Q: A tyrosine sits in a loop of the target, an archaeal YdhG-like domain-containing protein, with several side chains of a nanobody gathered around it. What surrounds it in this pair of sequences?
Target: MAPQQNASPEMVDDYLARVTPRFRTALQQLRRTIKAAAPGAEEIISYKMPAFRDNGMLVYYGAFKDHCSFFIASAKVRRQFSAELKPFETGKGTLRFTPDRPLPSGLVTRIVKARVAENASRRHAK
Starting nanobody: DVQLVESGGGLVQPGGSLRLSCAASESFFRDSMMAWYRQGPGEQRELVAVITYFGVTKYADSVKGRFTISRDNAKNMVYLLMSNLRPEDTAVYYCNRLFDDPWGQGTQVTVSS

A: That tyrosine is Y47, and the binder's M33, V50, T52, V56, K58 and L98 all lie against it. The site also includes the target's aromatic Y60, F64 and F71 and its basic K48, R78, R79, K92 and R96. Numbering runs sequentially along each chain, with no antibody scheme. Every structure and effect here is computed, judged at the modelled interface, and none is measured.

Q: Each step mutates the parent, the best design so far. What does D31→G in the binder's CDR1 do?

A: Predicted affinity falls sharply. In the parent, D31 forms a salt bridge with R96 on a target strand. Glycine removes the charge and loosens the backbone, and no reliable pose emerges.

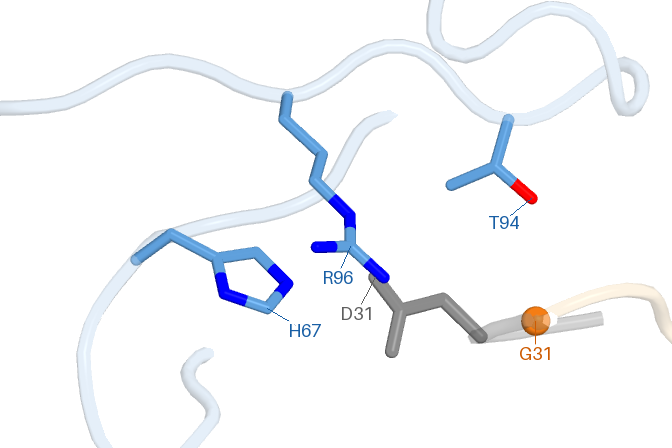
D31→G near the target's H67, T94 and R96, with the old side chain gray, the new one orange and target residues blue. Each close-up shows one of several predicted models, with close polar atoms joined by dashes; the text goes by what most predictions agree on, which may be fewer bonds.

Q: And L98→I, in CDR3?

A: It is predicted to be deleterious. The leucine rests against the target's Y47. Isoleucine is just as large but branches closer to the backbone, which may spoil the fit, though the complex is too uncertain to show how.

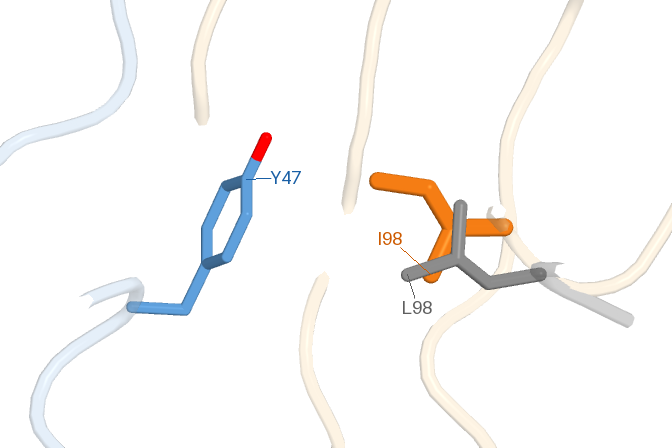
L98→I beside the target's Y47.

Q: What about D31→S?

A: The predicted loss of affinity is large. Serine can hydrogen-bond but cannot replace the salt bridge to the target's R96, and the binder finds no dependable placement. Polarity alone seems insufficient here.

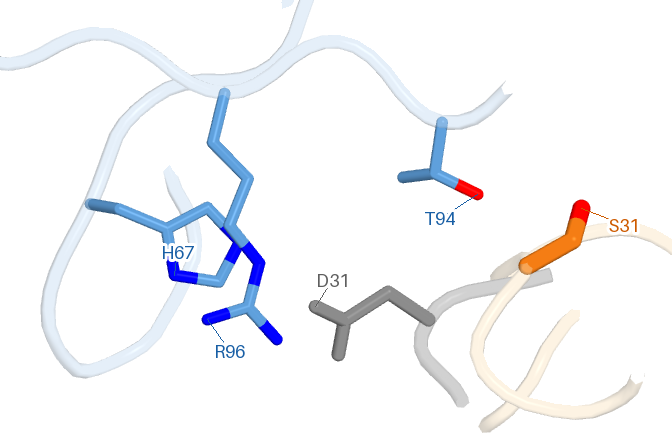
D31→S laid onto the parent's pose, with the target's H67, T94 and R96.

Q: How does V50→E in CDR2 fare?

A: It is predicted to be strongly deleterious. V50 offers a small nonpolar surface to the target's Y47. The variant has no trustworthy pose, plausibly because a carboxylate is costly to bury against that ring.

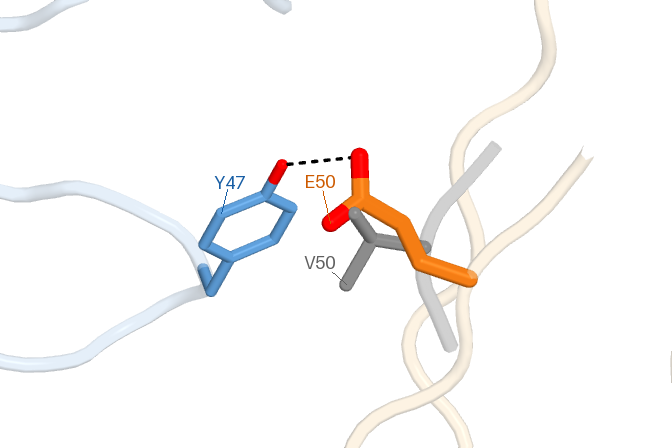
V50→E next to the target's Y47.

Q: What happens with R30→P in CDR1?

A: Predicted affinity rises, and this becomes the parent. R30 holds a positive charge close to the target's R96, whereas proline only grazes F64. The binder's V2 and E26 now reach K92, by packing and a salt bridge respectively, and F29 settles against R96. Meanwhile its F54 leaves F64 and its V56 leaves Y47. Relief of charge repulsion is a likely cause, although proline may also stiffen the loop usefully.

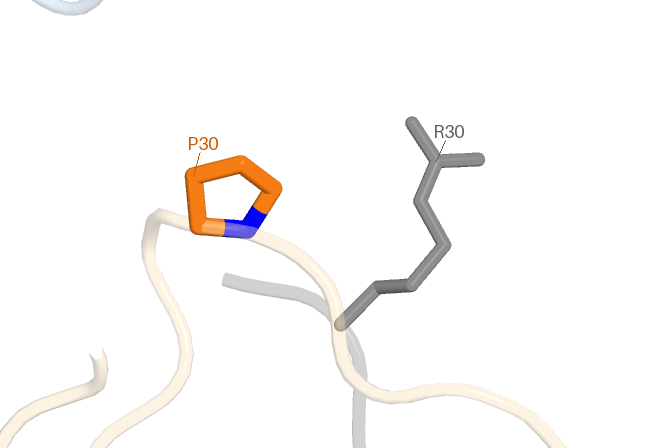
R30→P with the old binder laid onto the new pose, and no target residue close enough to draw.

Q: With P30 in place, what does F99→L in CDR3 do?

A: Predicted affinity drops steeply. The parent's F99 lies against the target's Y60, I72 and A73. Leucine stays hydrophobic but lacks the broad, flat ring, which this patch may need. No credible pose is found.

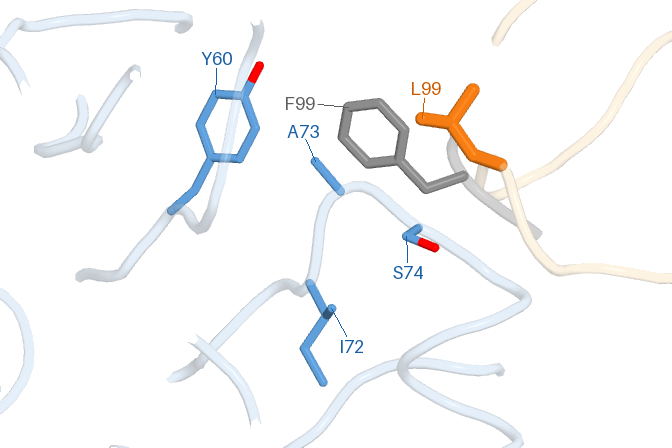
F99→L laid onto the parent's pose, with the target's Y60, I72, A73 and S74.

Q: And R97→W, in the same loop?

A: This is predicted to be beneficial and is carried forward. R97 packs against the target's K92 and hydrogen-bonds to its backbone. Tryptophan gives up the bond but keeps the packing, and a neutral ring probably suits a lysine neighbour better than another positive charge. The binder's V56 returns to Y47 and F99 gains a backbone hydrogen bond to R78, while V2 and E26 let go of K92.

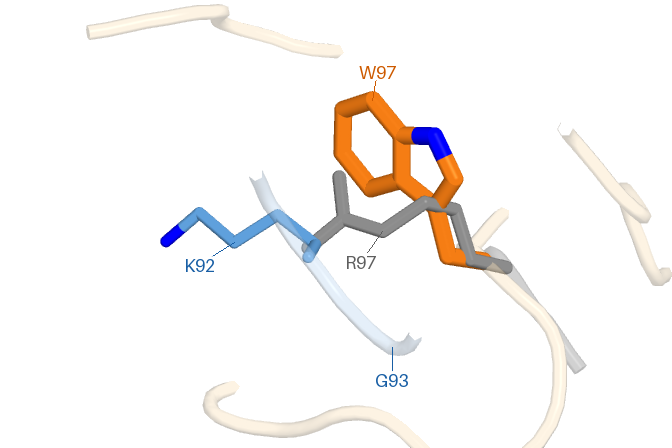
R97→W beside the target's K92 and G93.

Q: On the parent with P30 and W97, how does M33→F in CDR1 turn out?

A: Predicted affinity falls. Methionine touches the target's Y47 and F71, while phenylalanine trades Y47 for M49. The binder's F29 gains contact with K92 and D31 a backbone hydrogen bond with T94, but the F99 bond to R78 disappears. The rigid ring may fit this space less comfortably.

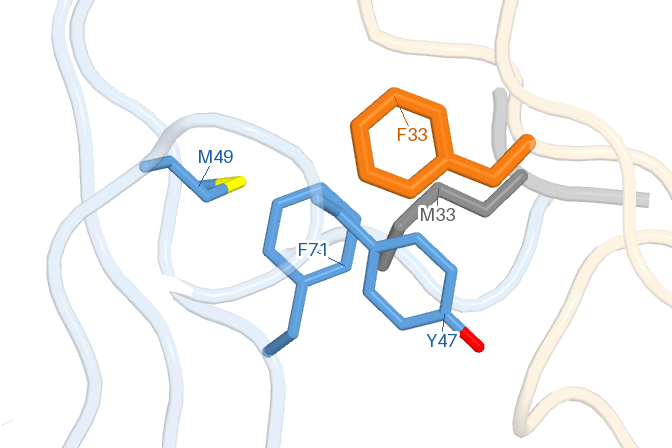
M33→F among the target's Y47, M49 and F71.

Q: What about F54→L in CDR2?

A: The prediction is a deleterious change, so F54 stays. Neither side chain keeps a consistent contact with the target in this parent, so the contacts leave the loss unexplained.

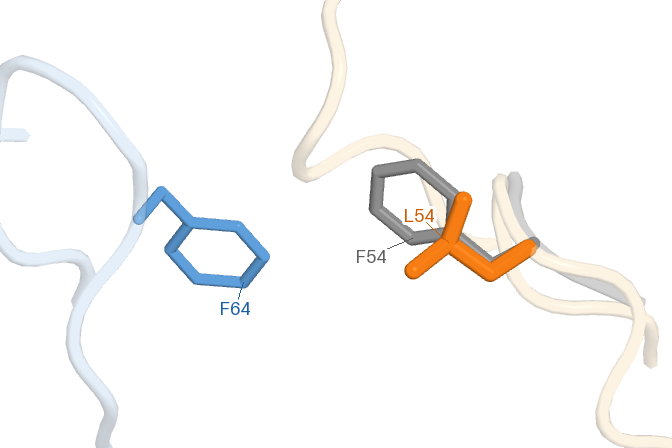
F54→L with the target's F64.

Q: What does M33→L do?

A: It lowers predicted affinity. Leucine retains the target's Y47 and F71 and adds M49, so touching more residues does not guarantee a better fit. Methionine's flexible, unbranched chain may adapt better than either replacement.

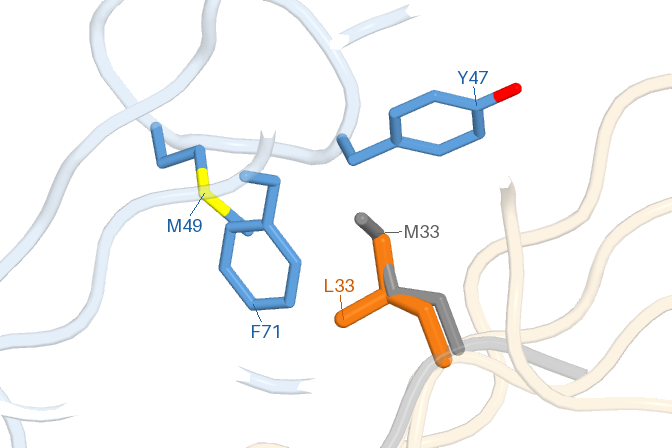
M33→L with the target's Y47, M49 and F71.

Q: And D31→E?

A: It is predicted to be deleterious. In this parent D31 packs against the target's F64 and T94, hydrogen-bonds to H67 and S69, and pairs with R96. Glutamate keeps these and also presses against H67, F71 and R96, but the binder's F29 loses its contact with R96. Retaining the charge probably explains the milder loss than with glycine or serine, while the extra length may crowd the site.

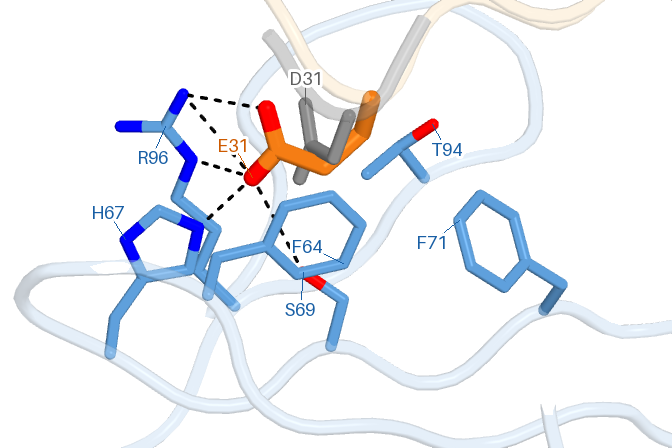
D31→E amid the target's F64, H67, S69, F71, T94 and R96.

Q: How does L98→N in CDR3 fare?

A: Predicted affinity falls a long way. Asparagine roughly resembles leucine in shape but would present a polar amide to the target's Y47, and no convincing pose results. Nonpolar character appears to matter here.

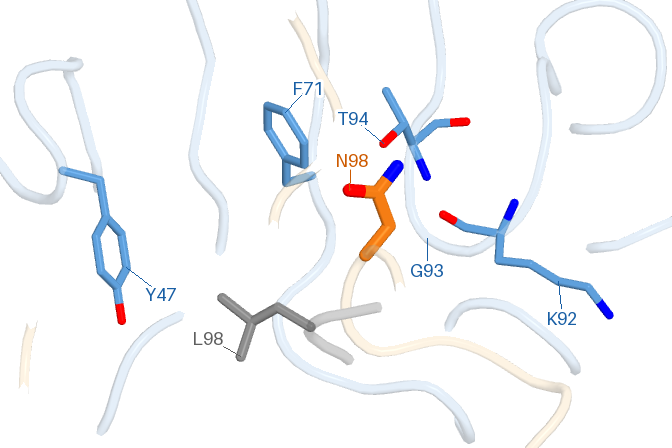
L98→N laid onto the parent's pose, with the target's Y47, F71, K92, G93 and T94.

Q: And L98→V?

A: The mutation is predicted to be deleterious. Valine is nonpolar but shorter, and it no longer holds leucine's contact with the target's Y47. The neighbouring F99 also loses its backbone hydrogen bond to R78. Together with isoleucine, this suggests that reach and branching both count.

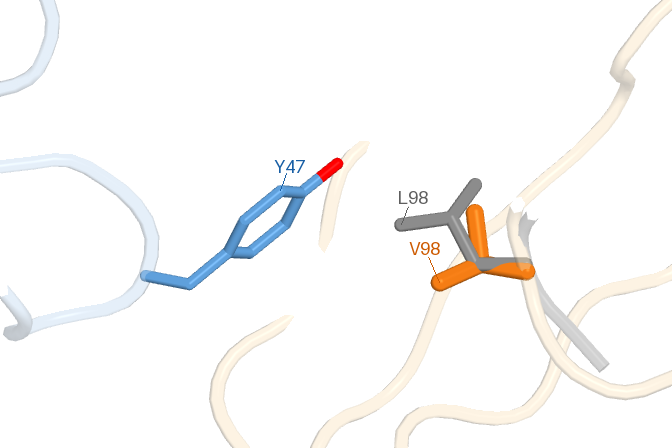
L98→V near the target's Y47.

Q: What happens with F29→E in CDR1?

A: Predicted affinity rises, making this the new parent. F29 simply packs against the target's R96, while glutamate lies against both K92 and R96 and forms salt bridges with them. The binder's V2 regains K92 and W97 reaches G93, although F99 loses its backbone bond to R78. An acid between these basic side chains is the likely source of the gain.

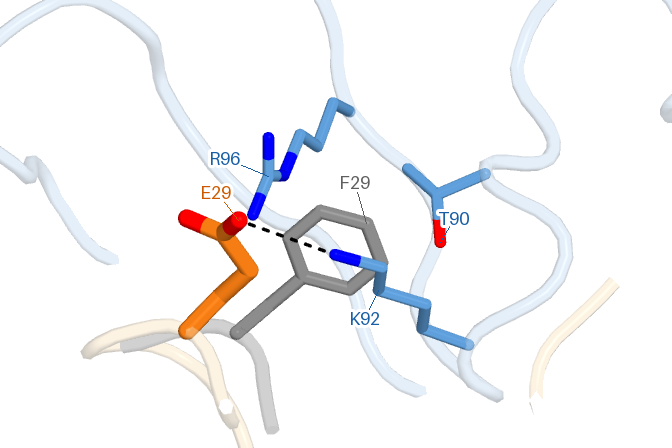
F29→E with the target's T90, K92 and R96.

Q: The parent now carries E29, P30 and W97. What does L98→R do?

A: Predicted affinity goes down. Leucine's packing on the target's Y47 gives way to glancing contact with Y47 and G93, and the binder's D100 loses its salt bridge to R78. A long, charged side chain seems a poor substitute for a compact nonpolar one.

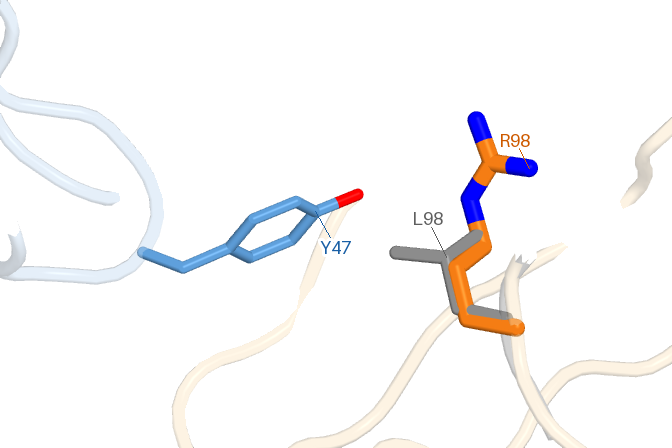
L98→R beside the target's Y47.

Q: What about F99→V?

A: It is predicted to be highly deleterious. Valine still touches the target's I72 and A73 but not Y60, and the binder's E29 stops packing against K92. As with leucine, the result suggests that this position needs the ring's size and shape.

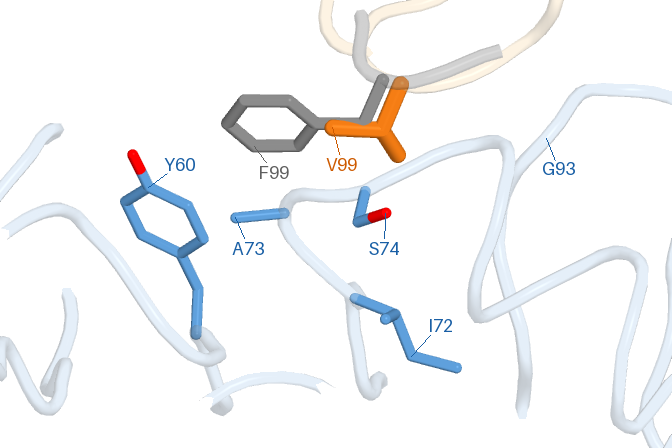
F99→V with the target's Y60, I72, A73, S74 and G93.

Q: How does M33→F behave in this parent?

A: Predicted affinity falls here too. This time both side chains contact the target's Y47, M49 and F71. The binder's D31 gains a backbone hydrogen bond with T94 and S32 meets K92, but W97 loses G93. Since Y47 is retained, poorer shape is a more consistent explanation than any one missing contact.

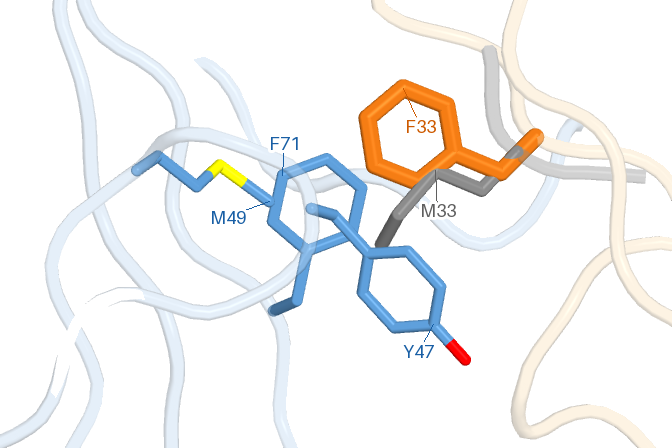
M33→F in the parent carrying E29, with the target's Y47, M49 and F71.

Q: And E26→S, in CDR1?

A: It is predicted to be neutral, and the parent is kept. In this parent E26 again forms a salt bridge with the target's K92. Serine makes no lasting contact, and E29 no longer packs against K92. The bridge seems dispensable, perhaps because E29 supplies negative charge nearby.

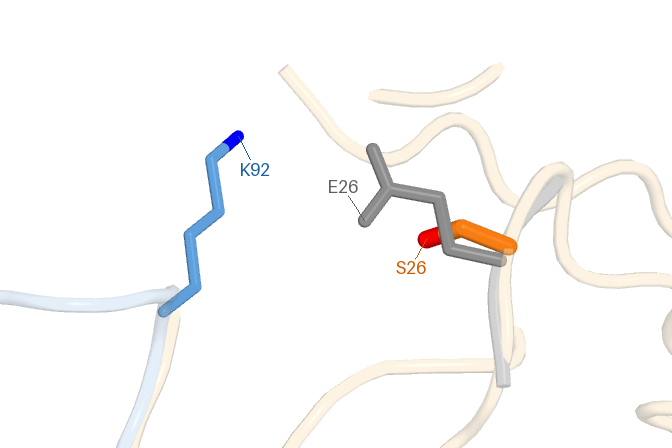
E26→S near the target's K92.

Q: What does D31→K do?

A: Predicted affinity plunges. Aspartate hydrogen-bonds to the target's H67 and S69 and pairs with R96, whereas lysine would bring a longer, positive side chain toward that arginine. The model cannot place the binder with confidence, which fits a need for a short acid here.

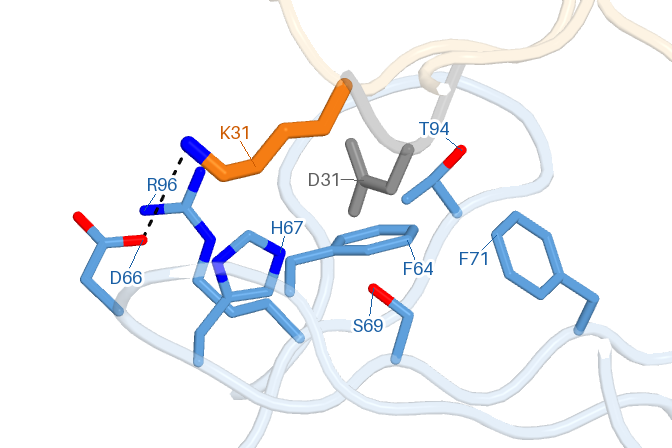
D31→K among the target's F64, D66, H67, S69, F71, T94 and R96.

Q: Which design is best overall?

A: The one carrying R30→P, R97→W and F29→E. Its predicted affinity is far above that of the starting nanobody, and its interface is modelled with confidence.
Final nanobody: DVQLVESGGGLVQPGGSLRLSCAASESFEPDSMMAWYRQGPGEQRELVAVITYFGVTKYADSVKGRFTISRDNAKNMVYLLMSNLRPEDTAVYYCNWLFDDPWGQGTQVTVSS

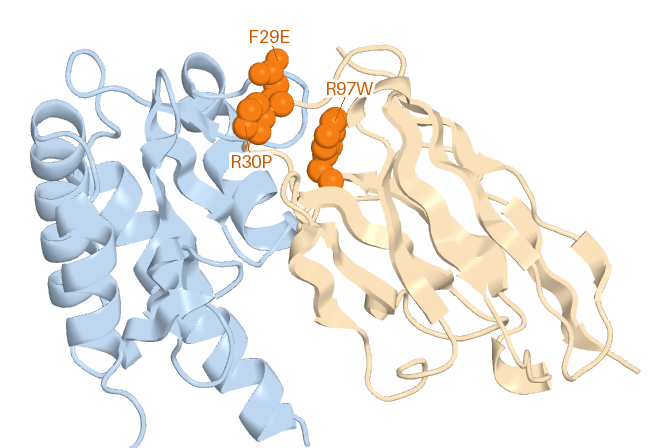
The whole final complex, with the target pale blue, the binder pale orange and the side chains that differ from the start as orange spheres.

Q: What does this target want from a binder?

A: Near the target's K92 and R96, the predictions favor acidic or neutral side chains. Binder position 31 needs aspartate, which engages H67, S69 and R96: lengthening it is costly, and removing or reversing its charge is much more so. Glutamate suits position 29, while proline at 30 and tryptophan at 97 each improve on arginine. The acid at 26 appears optional. D100 and D101 pair with the target's R78 and R79, though neither is tested by mutation.

Around the target's Y47, the predictions favor closely fitted nonpolar side chains: methionine at binder position 33, valine at 50 and leucine at 98, with T52, V56 and K58 completing the surface. Position 99 prefers phenylalanine against the target's Y60, I72 and A73, and F54 is worth keeping despite having no steady contact. They argue against positive charge facing K92 or R96, polar or charged replacements at 50 and 98, a smaller side chain at 99, and assuming that one hydrophobic residue can stand in for another.